Researcher: The target is UPF0223 protein BCAH187_A4080 from Bacillus cereus: MEYQYPLDYDWSNEEMVTIVKFYEAIEKAYEKGIVREELMGLYRRFKEIVPSKAEEKKIDKEFQEVSGYSIYRAIQKAKEIEEEKLVKM

The starting nanobody is: QVQLVESGGGLVQAGGSLRLSCAASGFTSSIDFMAWFRRAPGKEREFVAAIRLSGDSTFYTDSVKGRFTISRDHAKNTVSLQMNSLRPEDTAVYYCATLSISEEDDYWGQGTRVTVSA

Predicted starting complex, target first:
């Protein structure tokens, strides 16, 4: 059974590509690990697209419902790792 | 150097179906997604569908949900787009792409034309 990422169809094509890459970065953090810089770089780009904290929380809830992974927890873990280390949930 | 070859485009009547395929070769780095985009005459390229290569998660633009299905053949390293209930507004050149978290590794095919007549 496939699951669907939460997408806002008002996003431009470039924004859509960025959001999809950010979701993959979160999945990698939970599965195999991802370099902190790569995750946080994509998070900054995500925040440019979704600057509202309320909208970010809505997306996080929707993503967690389909994937089981939490954007919030992954980003908090990355902030705790202050050097160029692997984020691994 | 990654090379992407699309096939399956053509002319079809509204309400009909087409299946697009994209064969990928020549990988030099890790690829995270394969995706379909399309460009209608006089319009900007738009996202259609994508599939995550390590988990088979899929996502679609709203206008194609329930009509298009992206799928992957793990043995052949190909991705397909099954397009059902086609409409004239689906007329476009469809491009296959590989996407990576690193933007330097995004690759695009030459496109395959789909024309849906009323």
């Amino acid at each position: 059974m496939e699951y669907q990422y939460p997408l806002d169809y008002d996003w431009s094509n470039e924004e859509m590509v960025t959001i999809v890459k950010f979701y993959e970065a979160i999945e990698k953090a939970y599965e195999k690990g991802i370099v902190r810089e790569e995750l946080m770089g994509l998070y900054r780009r995500f925040k440019e697209i979704v600057p509202s904290k309320a909208e970010e929380k809505k997306i996080d809830k929707e993503f967690q419902e389909v994937s089981g992974y939490s954007i919030y927890r992954a980003i908090q873990k990355a902030k705790e790792i202050e050097e160029e280390k692997l984020v691994k949930m | 150097q990654v090379q992407l070859v699309e096939s399956g485009g053509g002319l079809v009547q509204a309400g009909g179906s087409l299946r697009l395929s994209c064969a990928a070769s020549g990988f030099t780095s890790s690829i995270d997604f394969m995706a379909w985009f399309r460009r209608a005459p006089g319009k900007e390229r738009e996202f259609v569908a994508a599939i995550r290569l390590s988990g088979d998660s899929t996502f679609y633009t709203d206008s194609v949900k329930g009509r298009f299905t992206i799928s992957r053949d793990h043995a052949k390293n190909t991705v397909s787009l099954q397009m059902n209930s086609l409409r004239p507004e689906d007329t476009a050149v469809y491009y296959c792409a590989t996407l990576s978290i690193s933007e330097e590794d995004d690759y695009w095919g030459q496109g395959t034309r789909v024309t849906v007549s009323a």

Modeller: All structures and binding effects here are computed predictions rather than laboratory measurements.

Researcher: Numbering sequentially along each chain, the first trial changes the binder's CDR1 and CDR2 with D32→N + D56→G + F59→Y. What happens?

Modeller: Predicted binding is reduced. Neither the starting design nor this variant can be placed reliably on the target, so contacts offer no explanation. The start remains the incumbent, the design on which each new trial builds.

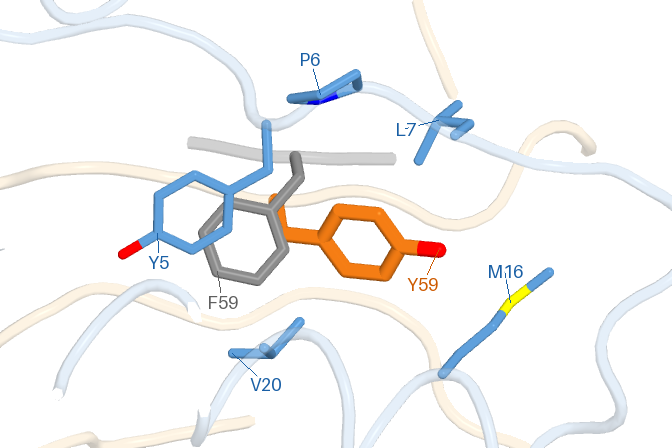
Binder F59→Y near target Y5, L7, M16 and V20, with the old side chain gray, the new one orange and target residues blue. The close-ups each come from a single predicted structure, whose polar contacts are dashed; the text follows the consensus of the predictions, so the two can differ.

Researcher: What about just D32→N + D56→G?

Modeller: That also reduces predicted binding and is dropped. Removing these two negative charges leaves the binding mode unresolved.

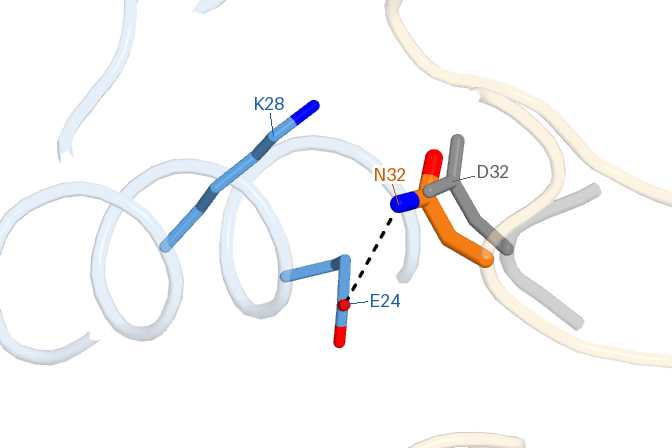
Binder D32→N with target E24 and K28.

Researcher: And I101→V + E103→G, in CDR3?

Modeller: Predicted binding is essentially unchanged, so the start stays. Trimming a hydrophobic side chain and removing an acidic one still gives no dependable placement.

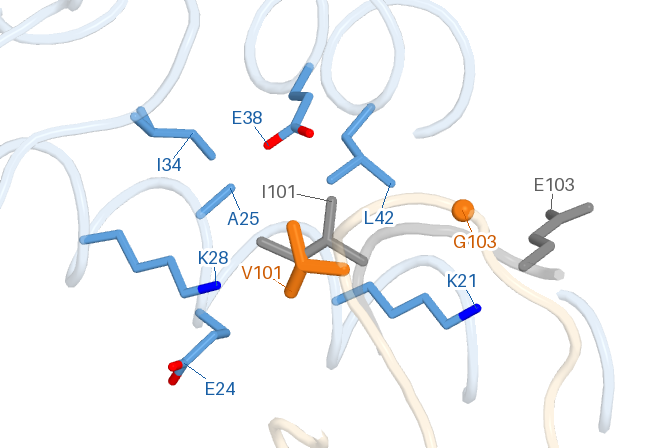
Binder I101→V + E103→G with target K21, E24, A25, K28, I34 and L42.

Researcher: How does D32→H + R52→K, in CDR1 and CDR2, fare?

Modeller: Predicted binding is reduced, and neither change is kept. Histidine replaces an acid and lysine preserves a positive charge, but there is no trustworthy interface in which to interpret them.

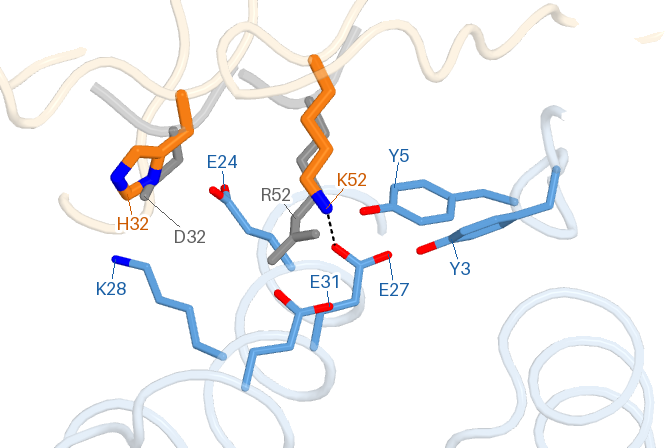
Binder D32→H + R52→K with target Y3, Y5, E24, E27, K28 and E31.

Researcher: Suppose a CDR1 change joins the CDR3 pair: F33→V + I101→V + E103→G.

Modeller: Predicted binding is greatly improved, making this the incumbent. A defined interface appears: binder V33 rests against target V20 and E24, while binder V101 sits among target A25, I34, L42, E24 and K28. Binder G103 makes no lasting contact. Since the CDR3 pair alone makes little difference, F33→V is decisive in this background. Perhaps phenylalanine is too bulky to let the binder settle against the target helix.

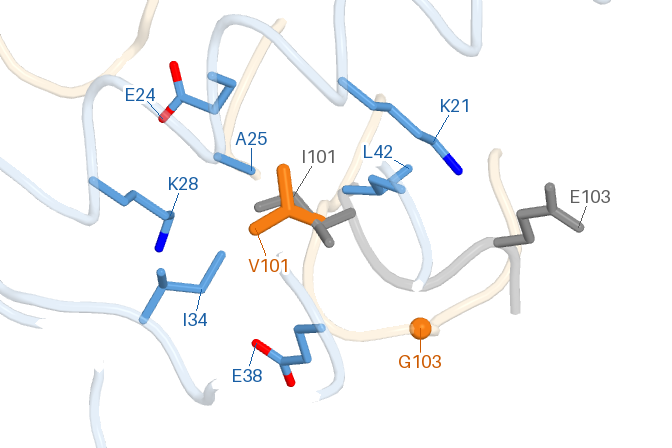
Binder I101→V + E103→G beside target E24, A25, K28, I34 and L42.

Researcher: What follows from D32→N + V33→Y + S100→V, across CDR1 and CDR3?

Modeller: Predicted binding is sharply reduced, and the incumbent stands. In the incumbent, binder D32 forms a salt bridge with target K28 while lying near the like-charged E24, and binder S100 grazes target K21. The variant has no reliable placement. An aromatic ring at binder position 33 again suggests crowding, though this trial does not isolate it.

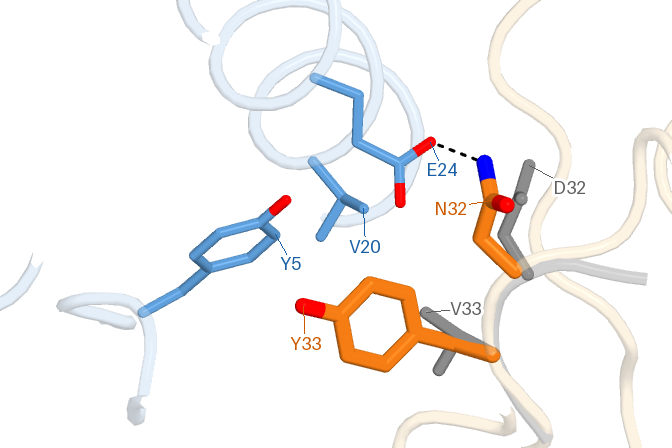
Binder V33→Y + D32→N with target Y5, V20 and E24, the old binder superimposed on the new pose.

Researcher: And S57→L in CDR2 + V101→L in CDR3?

Modeller: The pair greatly reduces predicted binding and is discarded. Binder S57 lies against target Y3 in the incumbent, and binder V101 fits beside target A25, I34 and L42. With the leucines, the binding mode becomes uncertain. Either site may lack room for leucine's size or shape.

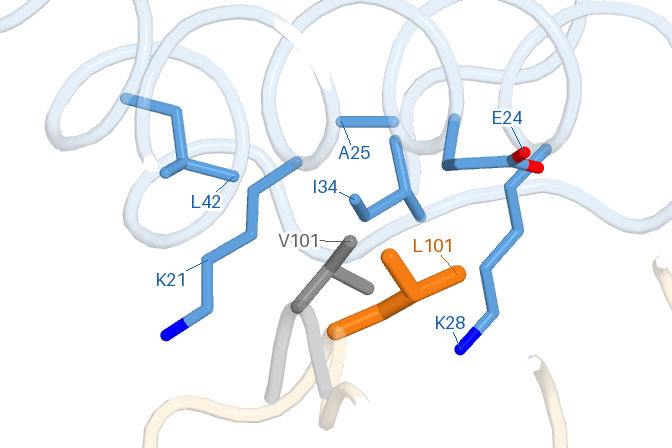
Binder V101→L with target K21, E24, A25, K28, I34 and L42.

Researcher: What about V33→F + V101→I + E104→D?

Modeller: Predicted binding is strongly reduced, so both valines stay. Their contacts with the target helix give way to an unresolved interface. Binder E104, in CDR3, has no stable contact to lose, which makes the restored bulk, especially at position 33, the likelier cause.

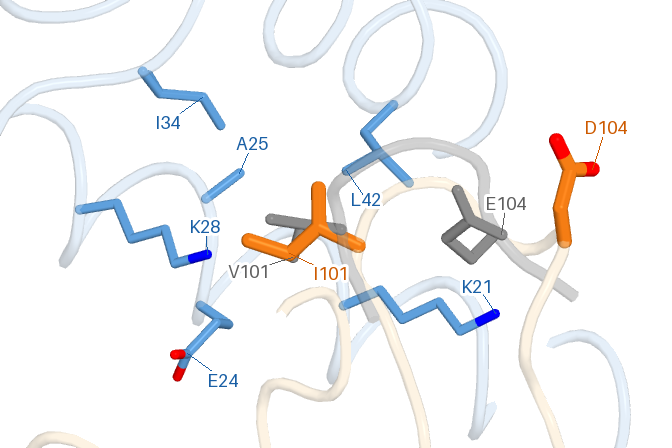
Binder V101→I + E104→D with target K21, E24, A25, K28, I34 and L42.

Researcher: Next is S57→V + F59→I + S100→I, in CDR2 and CDR3.

Modeller: Predicted binding is about unchanged, and the incumbent is retained. Binder residue 57 moves from target Y3 to M1, residue 59 still meets target Y5, and I100 makes a backbone hydrogen bond to target K21. Hydrogen bonds to target M1 and Y9 appear elsewhere, but some packing is lost, including binder F37 against target N13 and binder F47 against target M16. The gains and losses seem to cancel.

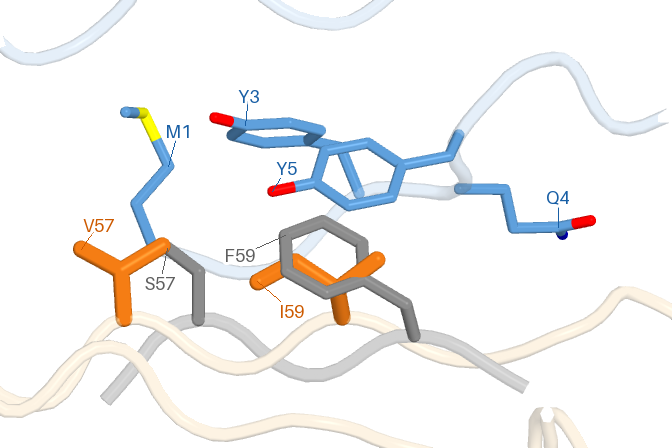
Binder F59→I + S57→V with target M1, Y3, Q4 and Y5.

Researcher: What does S57→G + F59→Y do in CDR2?

Modeller: It improves predicted binding, and both changes carry forward. Where binder F59 meets target Y5, the tyrosine also reaches target V20 and Y23. Binder G57 gives up serine's packing against target Y3 and only brushes Y3 and Y5. Glycine may let the loop seat the ring better, but the two effects are not separated here.

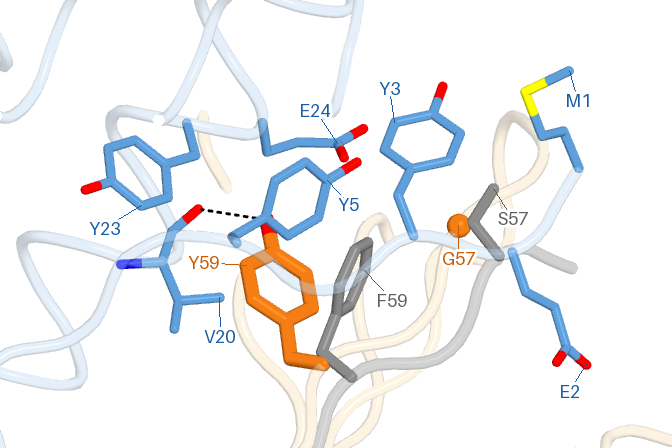
Binder F59→Y + S57→G with target Y3, Y5, V20 and Y23.

Researcher: How about D56→M in CDR2 + D106→W in CDR3?

Modeller: Predicted binding is greatly reduced, so the incumbent holds. Binder D56 only skims target Y3, but binder D106 forms a salt bridge with target K21, which tryptophan cannot replace. That loss is a plausible cause, although the variant's placement is too uncertain to show it.

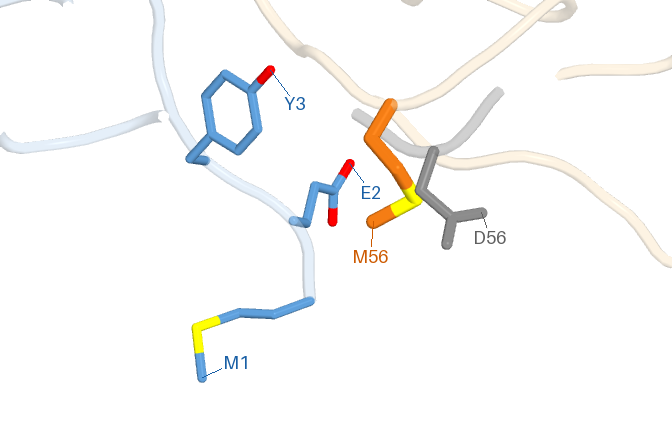
Binder D56→M with target M1, E2 and Y3.

Researcher: And Y59→F + V101→I?

Modeller: Predicted binding is slightly reduced, and the pair is not kept. One change removes a hydroxyl and the other adds a carbon, yet both residues keep their target partners. Some contacts even appear elsewhere, so the contacts do not explain this small decline.

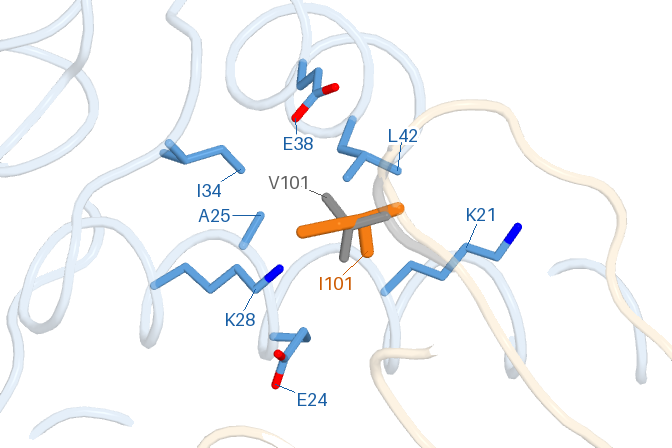
Binder V101→I with target K21, E24, A25, K28 and L42.

Researcher: What comes of D32→N + D56→G + T58→I, in CDR1 and CDR2?

Modeller: Predicted binding is greatly improved, and this becomes the incumbent. Binder N32 gives up the salt bridge to target K28, but replaces a like-charge approach to target E24 with a hydrogen bond. Binder G56 now pairs its backbone with that of target M1 and Y3. Binder I58 keeps threonine's contact with target E2 and adds backbone hydrogen bonds to Y3 and Y5. In the framework, binder F47 leaves target L7 and gains N13, V17 and V20, while binder Y59 loses target Y5.

Less repulsion and better backbone pairing could both contribute, so no single change gets the credit. D32→N + D56→G reduces predicted binding in the starting design, which suggests that its value depends on the surrounding residues.

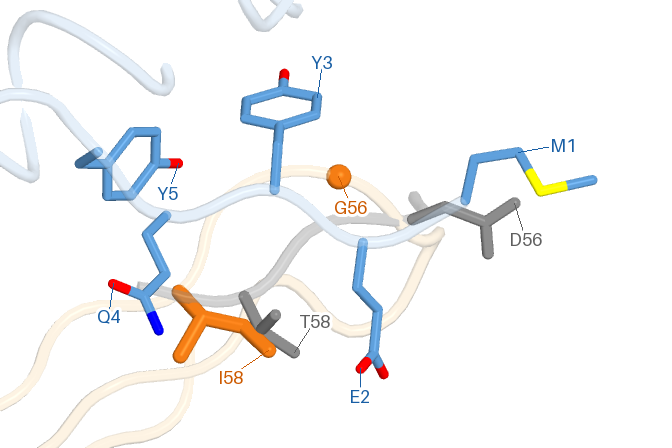
Binder T58→I + D56→G with target M1, E2, Y3, Q4 and Y5.

Researcher: Then S54→R + I58→T + V101→I, in CDR2 and CDR3?

Modeller: Predicted binding is reduced by a wide margin, leaving the incumbent in place. Binder S54 lightly touches target E31, whereas arginine brings a positive charge near target K32. Binder T58 keeps the backbone pairing but loses contact with target E2, and binder I101 trades target K21 for K28, I34 and E38. Binder G56 also loses its bond to target M1, and binder R52 its packing against target E24. Repulsion and a loosened CDR2 may be responsible.

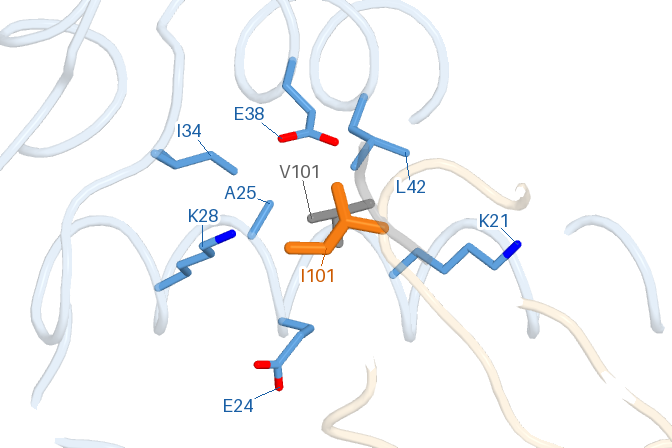
Binder V101→I with target K21, E24, A25, K28, I34, E38 and L42.

Researcher: What about I58→M + S100→E + D106→Y, in the same loops?

Modeller: These changes greatly reduce predicted binding and are dropped. They replace the branched residue beside the target's N-terminus, put an acid where serine grazes target K21, and remove the aspartate that pairs with that lysine. The variant cannot be positioned reliably, so the lost salt bridge is only one suspect.

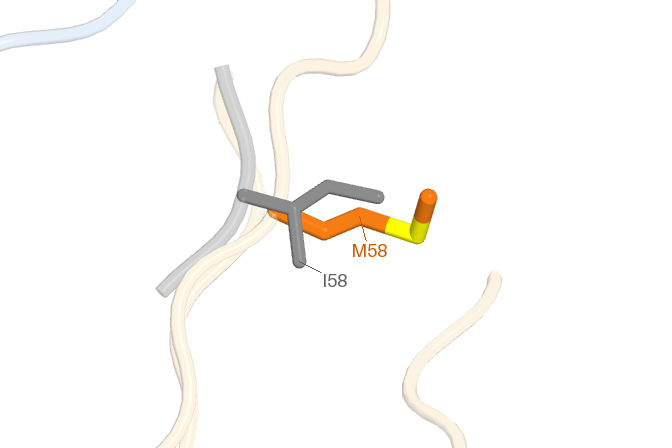
Binder I58→M, with the old binder superimposed on the new pose and no target residue near enough to draw.

Researcher: And G57→S + I58→T + Y59→F, all in CDR2?

Modeller: Predicted binding is much reduced, and the incumbent stays. There, binder G57 lies lightly against target Y3, Y5 and E27, I58 pairs with the target backbone, and Y59 contacts target L7, M16 and V20. Restoring the starting residues leaves no clear binding mode, suggesting that this stretch helps shape the loop for pairing.

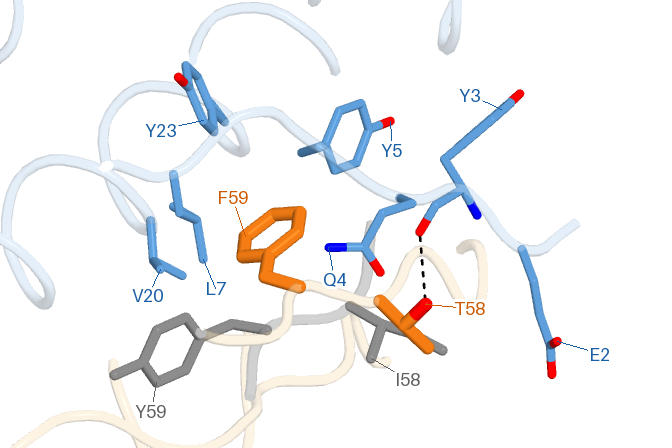
Binder Y59→F + I58→T with target E2, Y3, Y5, L7, V20 and Y23.

Researcher: Which design is best overall?

Modeller: The one carrying D32→N + F33→V + D56→G + S57→G + T58→I + F59→Y + I101→V + E103→G. Its predicted binding is greatly improved over the start, with a confidently modelled interface.

Its sequence is: QVQLVESGGGLVQAGGSLRLSCAASGFTSSINVMAWFRRAPGKEREFVAAIRLSGGGIYYTDSVKGRFTISRDHAKNTVSLQMNSLRPEDTAVYYCATLSVSGEDDYWGQGTRVTVSA

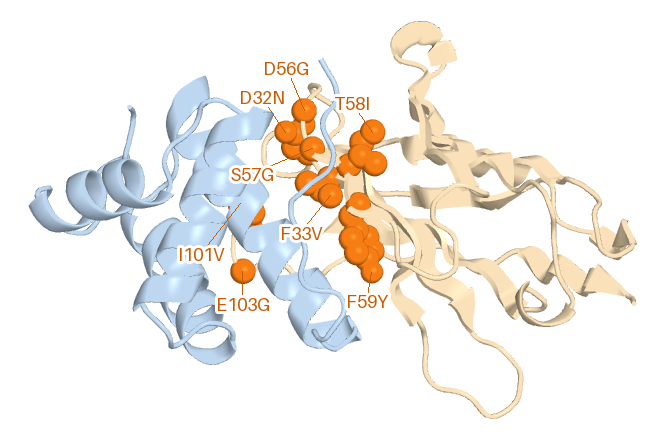
The final complex, with the target pale blue, the binder pale orange and side chains that differ from the start as orange spheres.

Researcher: What does this target want from a binder?

Modeller: The predictions favor a CDR2 that pairs backbone to backbone with target M1, Y3 and Y5, here using glycines at binder positions 56 and 57 and isoleucine at 58. Binder aromatics F37, F47 and Y59 cover the hydrophobic surface formed by target L7, M16, V17 and V20, while binder Y60 and D62 engage target Y9. Compact valines suit binder positions 33, against target E24, and 101, beside target A25 and L42.

They also favor complementary polar groups: binder R52 bridging to target E24, E27 and E31, neutral binder N32 bonding to target E24, and acidic binder D106 facing target K21. The clearest thing to avoid is an aromatic at binder position 33. With less certainty, because the changes come in groups, the predictions disfavor enlarging binder V101, placing a positive charge at binder position 54, and losing the acid at 106.